Designing a minibinder against a DUF411 domain-containing protein

The target is a DUF411 domain-containing protein from Pseudomonadota, possibly a single domain of it.

Target sequence: MKTKKLALYTGIAAIVIGAGATTLALQADESAQPSATLTESEEAGQTITIYKSPNCGCCQSWAEHLATNGFDTRIVETDNLNEIKQQHGVPRDMASCHTALVDDLVIEGHVPANDILAYLEDPQFNTAGLSVPGMPHGTPGMETGRKDDYQVIAFNANGQQQVFREHKDY

Starting binder sequence: MKKRYEREDGNVEFVAHFNPQSKSLYIAFWDDNDFYPLFIDFDPDYSYYSYYIEFDSDNAKEFYEKHKDKIEEIIEEIIEENR

The two are predicted to dock like this:
Amino acid sequence: MKTKKLALYTGIAAIVIGAGATTLALQADESAQPSATLTESEEAGQTITIYKSPNCGCCQSWAEHLATNGFDTRIVETDNLNEIKQQHGVPRDMASCHTALVDDLVIEGHVPANDILAYLEDPQFNTAGLSVPGMPHGTPGMETGRKDDYQVIAFNANGQQQVFREHKDY
Amino acid sequence: MKKRYEREDGNVEFVAHFNPQSKSLYIAFWDDNDFYPLFIDFDPDYSYYSYYIEFDSDNAKEFYEKHKDKIEEIIEEIIEENR
Repeated sequence: MKTKKLALYTGIAAIVIGAGATTLALQADESAQPSATLTESEEAGQTITIYKSPNCGCCQSWAEHLATNGFDTRIVETDNLNEIKQQHGVPRDMASCHTALVDDLVIEGHVPANDILAYLEDPQFNTAGLSVPGMPHGTPGMETGRKDDYQVIAFNANGQQQVFREHKDY
Repeated sequence: MKKRYEREDGNVEFVAHFNPQSKSLYIAFWDDNDFYPLFIDFDPDYSYYSYYIEFDSDNAKEFYEKHKDKIEEIIEEIIEENR
């Protein structure tokens, strides 16, 4: 049985412990720190491919949010997002400034990393994708000092949509 | 509360999301070939008389310039509805 954490970064004195740990490089405490290096398949993270226009700064900021939350991000710049959206069945009323994929799951717009992860742990509604339609202020990548109430919407291939998560007063 | 607008005006079809808390508007225009997103932020100090339009692609900017009068009419109608 292996535990994921032990060494703190404040355990630099535990550097000696880390150096003295002749076992695998198993470190990390998660209070305010990314996971320390562990030799686990999960540390590879979920790969997410992000299609964006070349000049989209908030799309880039959203990608950084995902990377700090454990995703392996791959950015693909394109001038033809419409083709990507059509190929993956993004409804027009769900559209946002970028379209991303985790395997076959569409992630449209500024969906919080934790909502993506929550869906992947408990898939439901035969979901084809999750969307934050448009570009609400206060979403990941849009931390402008203003905050809109927003919803993460699940949509499926049959054209049905339902609220997956509400974000209010956050 | 987010408000959604959907309509056809001549050769432009669009879906718009108005956010009254931030006073911002996201409009995606569509034609047979592409979509053209515009992001509009209203200047809170000037209420509804001043706004900025941001483009994330040259195609969206070109589409706006081609249809400027119509697009601004749509923006101003949405502003008036939320005054």

All structures here are computed, and each change in binding reflects how a structure prediction model rates a variant's interface, not a measurement.

What happens when the binder takes p.Val15Asn, p.Lys23Asp and p.Asn33Asp together? Predicted binding is unchanged, and the starting design remains the baseline, the best design so far. Asn15 lies against the target's Arg92 and Asp93 as valine did, suggesting that a small polar side chain also fits here. Asp23 gives up a faint contact with target Arg146, while Asp33 forms a backbone hydrogen bond to target Asn82.

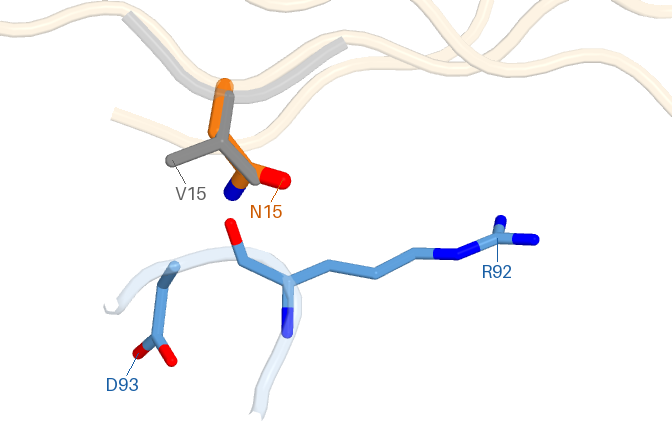
The p.Val15Asn site beside target Arg92 and Asp93, with the old side chain in gray, the new in orange and target residues in blue. Each close-up shows one of several predicted models, with close polar atoms joined by dashes; only those that persist from model to model count as bonds in the text.

How does the binder fare with p.Arg4Leu and p.Asn19Met? The pair is predicted to be tolerated, without displacing the baseline. Leucine in the first strand loses the salt bridge to target Asp93, while the longer Met19 in the second strand adds target Pro136 to its contact with Asp148. Loss and gain may cancel, or both may matter little.

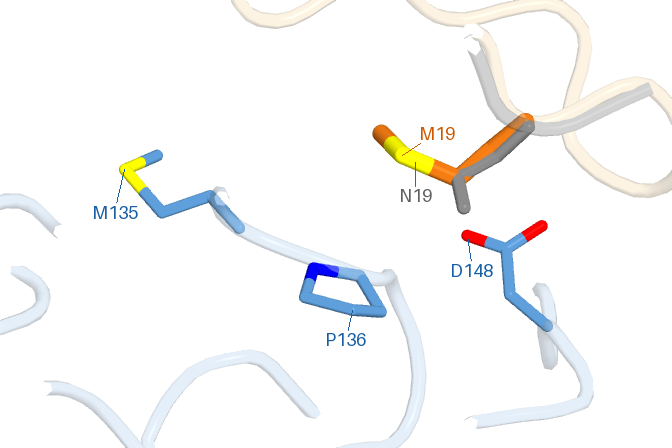
The p.Asn19Met site with target Met135, Pro136 and Asp148.

What follows from p.Tyr26Asn with p.Asp41Ser? Predicted affinity is much lower. Tyr26, in the third strand, rests on the target's Ser96, Gly134 and Met135 and hydrogen-bonds to the backbone of Cys97. The shorter asparagine reaches only Gly134 and Met135, bonding to the latter's backbone. In the fourth strand, Ser41 loses aspartate's salt bridge to target Arg146 and hydrogen bond to His137. Either loss could explain the drop.

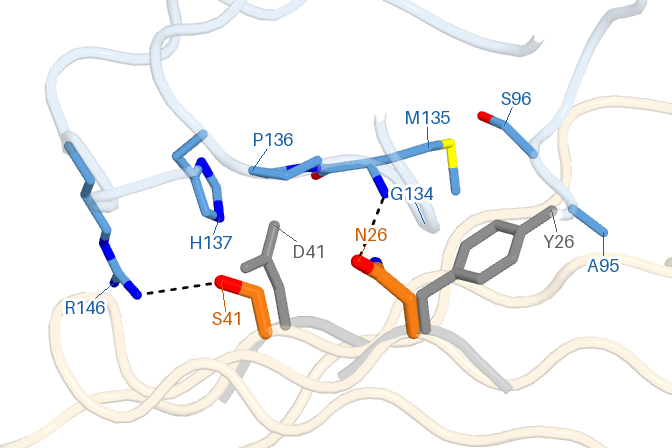
The p.Tyr26Asn and p.Asp41Ser sites with target Ser96, Gly134, Met135, His137 and Arg146.

Do p.Lys3Ile and p.Glu6Arg make a difference? Predicted affinity stays about level, so neither is kept. These first-strand positions have no lasting contact with the target before or after, which may be why even a charge reversal has little effect.

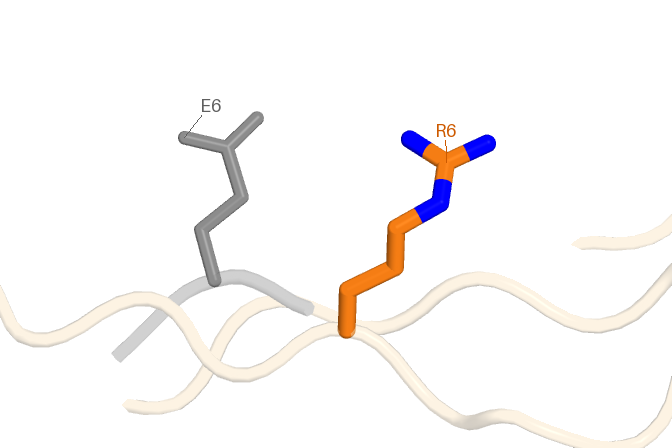
The p.Glu6Arg site, with no target residue near enough to draw.

What about combining p.Glu8Ile, p.Asn19Met and p.Pro37Asp? Predicted binding is improved, and this variant becomes the baseline. Met19 again spans the target's Pro136 and Asp148, Asp37 in the fourth strand grazes target Cys97, and Ile8 stays clear of the interface. The binder shifts, letting its Glu13 lie along target Arg92 and its Tyr26 hydrogen-bond to the backbone of target Ser96. Replacing proline restores a backbone NH and may regularize the strand, but this step cannot separate the mutations' effects.

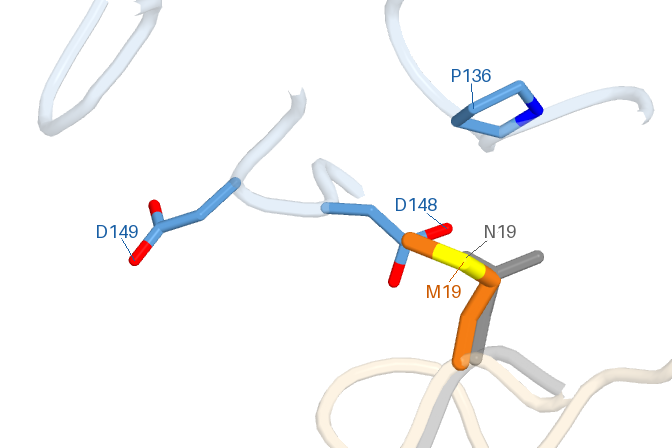
The p.Asn19Met site with target Pro136, Asp148 and Asp149.

Where do p.Met1Leu and p.Gln21Arg lead? They are predicted to be damaging and are dropped. Gln21, in a binder loop, lies against target Asp148 and Asp149 and hydrogen-bonds to the latter. Arginine trades this for a salt bridge to Asp149, and as the binder moves, its Lys3 replaces Arg4 as the partner of target Asp93. Position 1 makes no stable contact either way, so the loss of glutamine's close fit is a plausible cause.

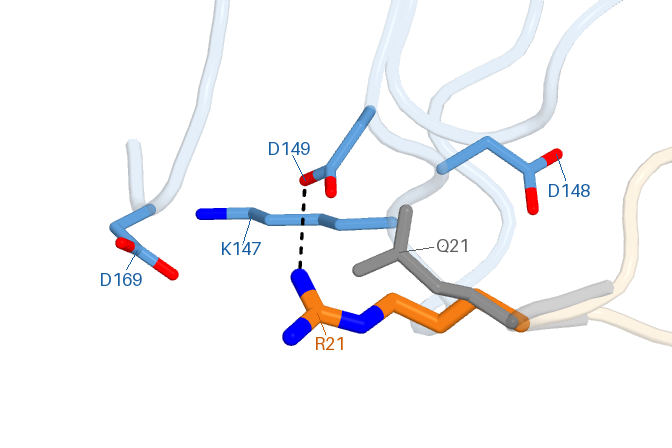
The p.Gln21Arg site with target Lys147, Asp148, Asp149 and Asp169.

How does the baseline respond to p.Lys2Ser and p.Glu6Arg? Predicted affinity is higher, and both mutations are carried forward. Neither new residue holds on to the target, though the old Glu6 sat just within reach of target Asp93, so some repulsion may be relieved. In the adjusted pose, binder Met1 meets target Glu166 and Lys168, and binder His17 hydrogen-bonds to the backbone of Asp93, while some packing elsewhere is lost. The benefit appears indirect, and p.Glu6Arg brought none in its earlier pairing.

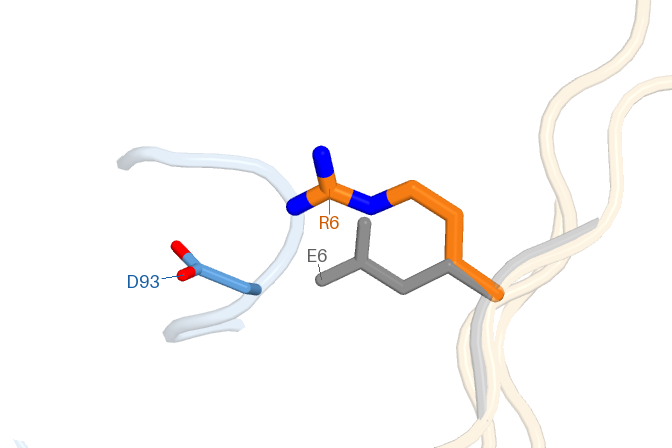
The p.Glu6Arg site with target Asp93.

What is the effect of p.Tyr26Ile with p.Asp34Phe? Predicted binding is sharply reduced. Isoleucine keeps the contacts with target Gly134 and Met135, but it has no hydroxyl and loses both the packing and the hydrogen bond at Ser96. Loop position 34 only brushes target Asn82 with either side chain, which makes the tyrosine the likelier cause.

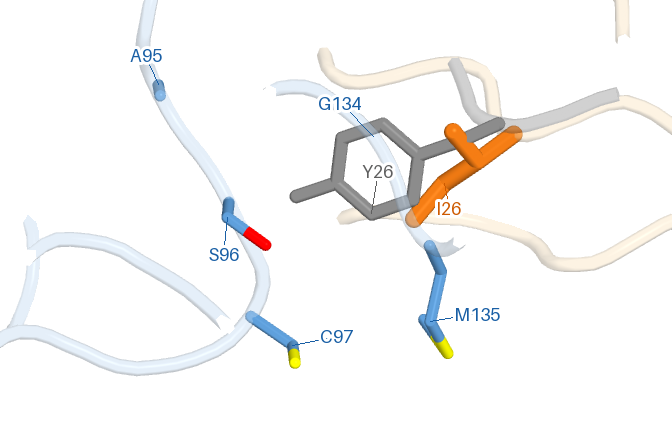
The p.Tyr26Ile site with target Ala95, Ser96, Cys97, Gly134 and Met135.

And if the mutations are p.Glu13Ala and p.Arg83Tyr? The pair is predicted to be highly damaging. Glu13, in the second strand, forms a salt bridge with target Arg92 that small, neutral alanine cannot make. At the binder's C terminus, Tyr83 loses only a glancing contact with target Thr3. The missing charge pair is the more obvious explanation, although binder Met1 also leaves target Asp149, Tyr150 and Gln151.

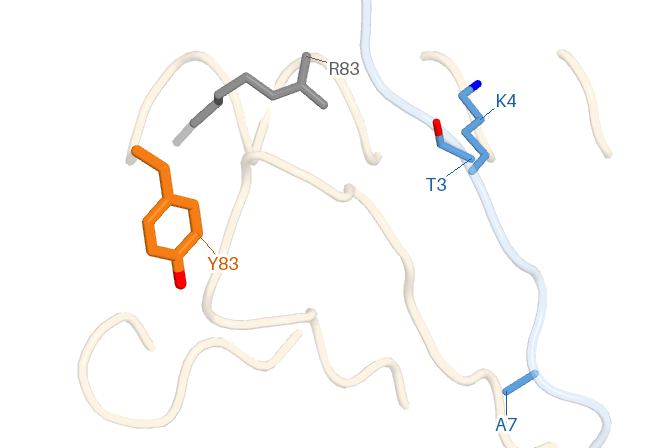
The p.Arg83Tyr site with target Thr3, Lys4 and Ala7.

What do p.Trp30Lys and p.Tyr49His do? They lower predicted affinity. The broad ring of Trp30, in the third strand, lies against target Arg92 and Ala95. Lysine gives up that packing and puts a positive charge near the arginine, which probably repels it. Loop position 49 is away from the target in both designs.

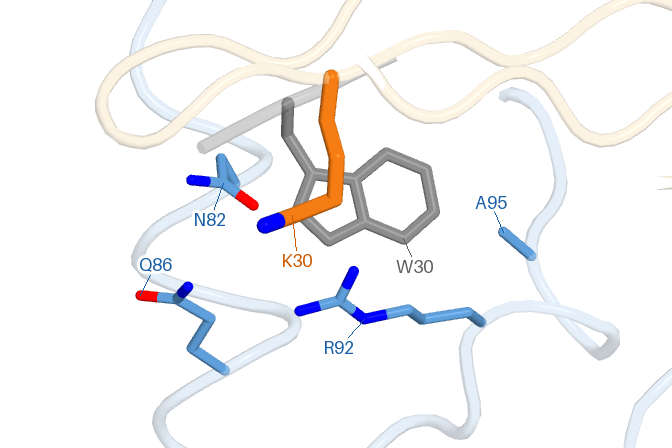
The p.Trp30Lys site with target Asn82, Gln86, Arg92 and Ala95.

How do p.Arg7Tyr, p.Gln21Lys and p.Lys70Val work out? Predicted binding is reduced. Positions 7 and 70 make no persistent contact with the target. Lys21 forms salt bridges to target Asp149 and Asp169, but loses glutamine's contact with Asp148 and its bond to the Asp149 backbone. Binder His17 also slips from target Asp93 and Pro133. As with arginine here, pairing charges seems a poor exchange for a snug, neutral amide.

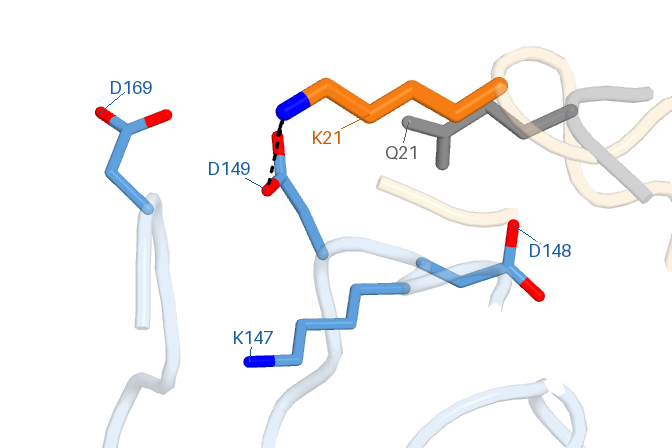
The p.Gln21Lys site with target Lys147, Asp148, Asp149 and Asp169.

What comes of p.Tyr26Leu together with p.Asp37Asn? Predicted affinity falls. Like isoleucine, leucine covers target Gly134 and Met135 but cannot bond to Ser96, suggesting that hydrophobic bulk alone is insufficient. Asn37 sits more closely against target Cys97 than aspartate did, yet the variant still trails the baseline.

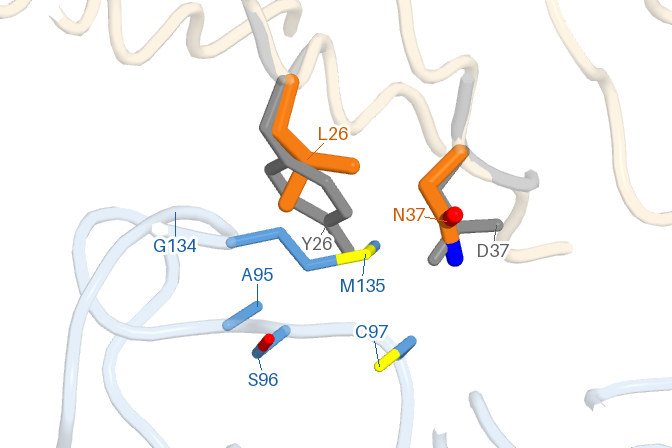
The p.Tyr26Leu and p.Asp37Asn sites with target Ala95, Ser96, Cys97, Gly134 and Met135.

Does anything change with p.Asp31Thr and p.Glu54Phe? These loop mutations are predicted to be tolerated, and the baseline stands. Position 31 switches its backbone hydrogen bond from target Asn82 to Arg92. Phe54 gives up glutamate's hydrogen bond to target Asn55 and settles against target Tyr9. Both loops seem able to exchange partners at little net cost.

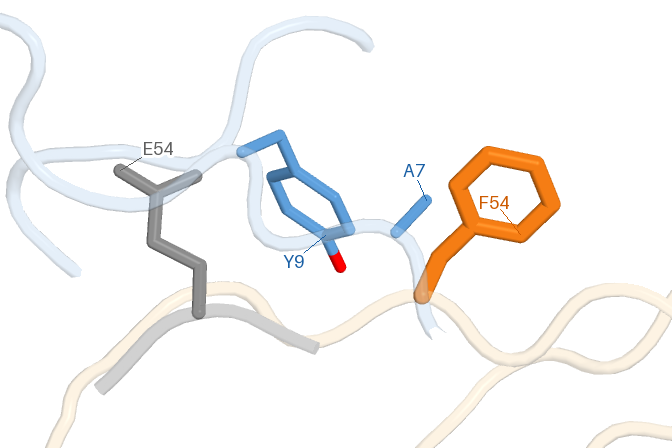
The p.Glu54Phe site with target Ala7 and Tyr9.

What results from p.Arg6Phe and p.Asp37Leu? Predicted affinity is far lower. Phe6 has no firm contact with the target, and Leu37 rests on target Cys97, where aspartate only skimmed Ser96 and Cys97. These local contacts do not explain the drop. The binder's N terminus does rearrange, with Met1 leaving target Asp149, Tyr150 and Gln151 for Pro133.

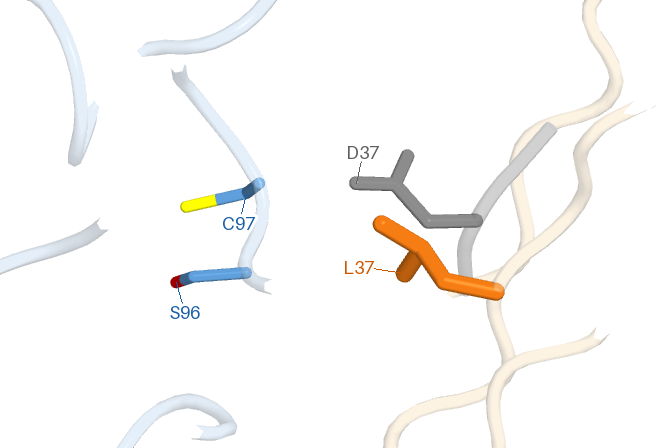
The p.Asp37Leu site with target Ser96 and Cys97.

How does the design take p.Tyr46Gln and p.Glu76Pro? Predicted binding is reduced. Neither position engages the target, but residue 76 lies in the binder's helix, where proline interrupts backbone hydrogen bonding. A disturbed fold might account for the shifted pose, in which binder His17 and Glu54 lose their hydrogen bonds to target Asp93 and Asn55, respectively.

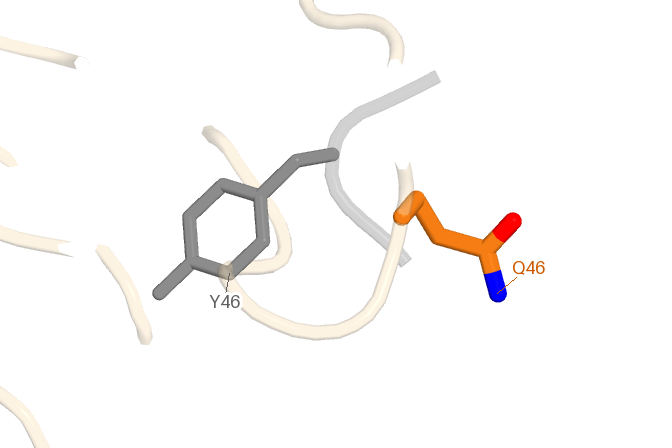
The p.Tyr46Gln site, with no target residue near enough to draw.

What if p.Glu13Phe is paired with p.Tyr26Leu? The combination is predicted to be severely damaging. The complex cannot be modelled with confidence, so the new contacts are unknown. Chemically, phenylalanine cannot replace the salt bridge to target Arg92, nor leucine the hydrogen bond to target Ser96, so the binder may lose its grip at both sites.

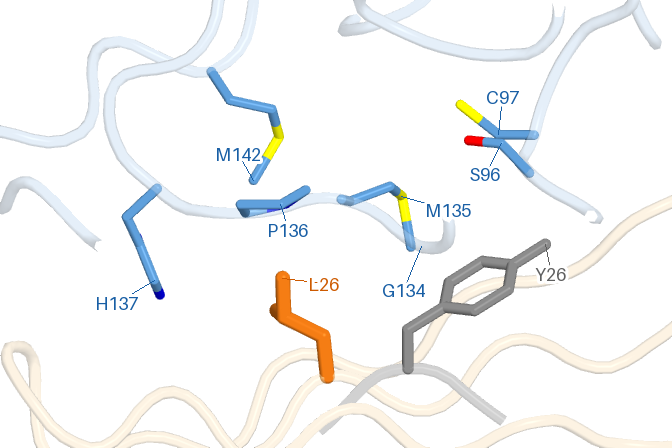
The p.Tyr26Leu site with target Ser96, Cys97, Gly134, Met135 and His137.

Where do p.Trp30Arg, p.Phe39Tyr and p.Tyr52Phe leave the binder? Its predicted affinity is lower. Arg30 hydrogen-bonds to target Asn82 and still touches Arg92, but it loses Ala95 and, like lysine, brings like charges together. In the fourth strand, Phe39 lies on target Met135, His137 and Met142, whereas tyrosine bonds to His137 and leaves both methionines, perhaps because its hydroxyl suits them poorly. Position 52 stays off the interface.

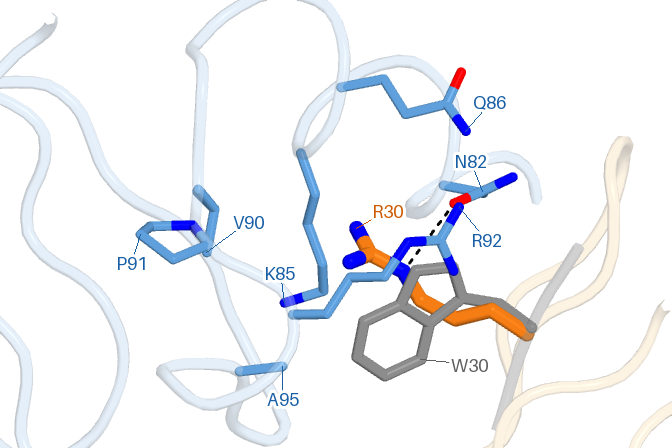
The p.Trp30Arg site with target Asn82, Lys85, Gln86, Arg92 and Ala95.

What happens with p.Arg6Tyr, p.Tyr26Lys and p.Asp56Thr? Predicted binding is greatly reduced. The binder adopts a different pose, with Lys26 lying on target Gly134 and Met135 but missing Ser96. Thr56 loses the loop's contact with target Asp79, and position 6 remains unengaged. The result fits a need for tyrosine at 26, though the other mutations may contribute.

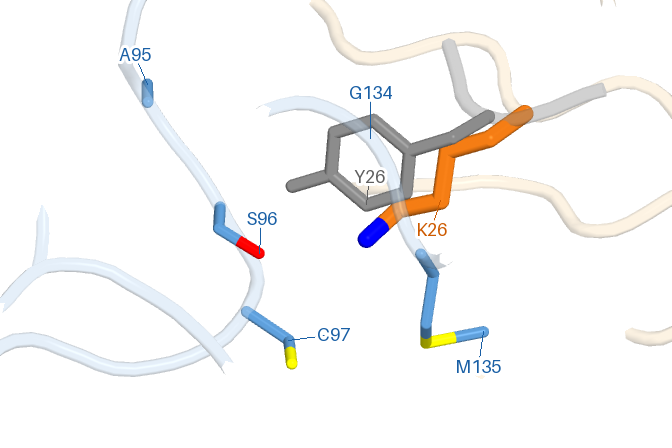
The p.Tyr26Lys site with target Ala95, Ser96, Cys97, Gly134 and Met135.

The best design overall carries p.Lys2Ser, p.Glu6Arg, p.Glu8Ile, p.Asn19Met and p.Pro37Asp. Its interface is modelled with confidence, and its predicted affinity is higher than the starting design's.

Final binder sequence: MSKRYRRIDGNVEFVAHFMPQSKSLYIAFWDDNDFYDLFIDFDPDYSYYSYYIEFDSDNAKEFYEKHKDKIEEIIEEIIEENR

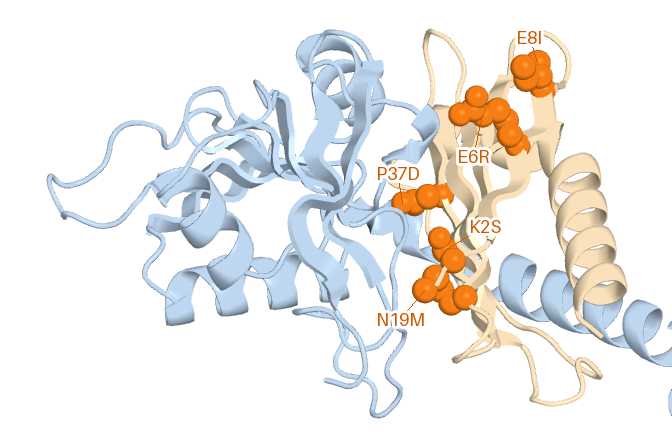
The final complex, with the target in pale blue, the binder in pale orange and the side chains that differ from the start as orange spheres.

The predictions favor keeping the side chains that anchor the binder's strands, although no mutation was tested alone. The most consistent case is Tyr26, whose ring covers target Gly134 and Met135 while it hydrogen-bonds to the Ser96 backbone. Around target Arg92, they favor an acid at binder position 13 and a broad aromatic at 30. Along the target's Met135 to Asp149 stretch, the preferred binder has a nonpolar ring at 39, an acid at 41 facing Arg146, and a neutral amide at 21. Its Met19 reaches target Pro136 and its Ser22 hydrogen-bonds to Asp148, though neither is shown to be essential. Aspartate at 37 accompanies a predicted gain, while binder positions 15, 31 and 54 appear more forgiving.

The predictions argue against replacing Tyr26 with aliphatic, amide or basic side chains, removing the charge at 13, placing a positive charge at 21 or 30, and putting proline in the binder's helix. A new salt bridge or hydrogen bond does not by itself raise predicted affinity, especially when it costs close packing that was already there.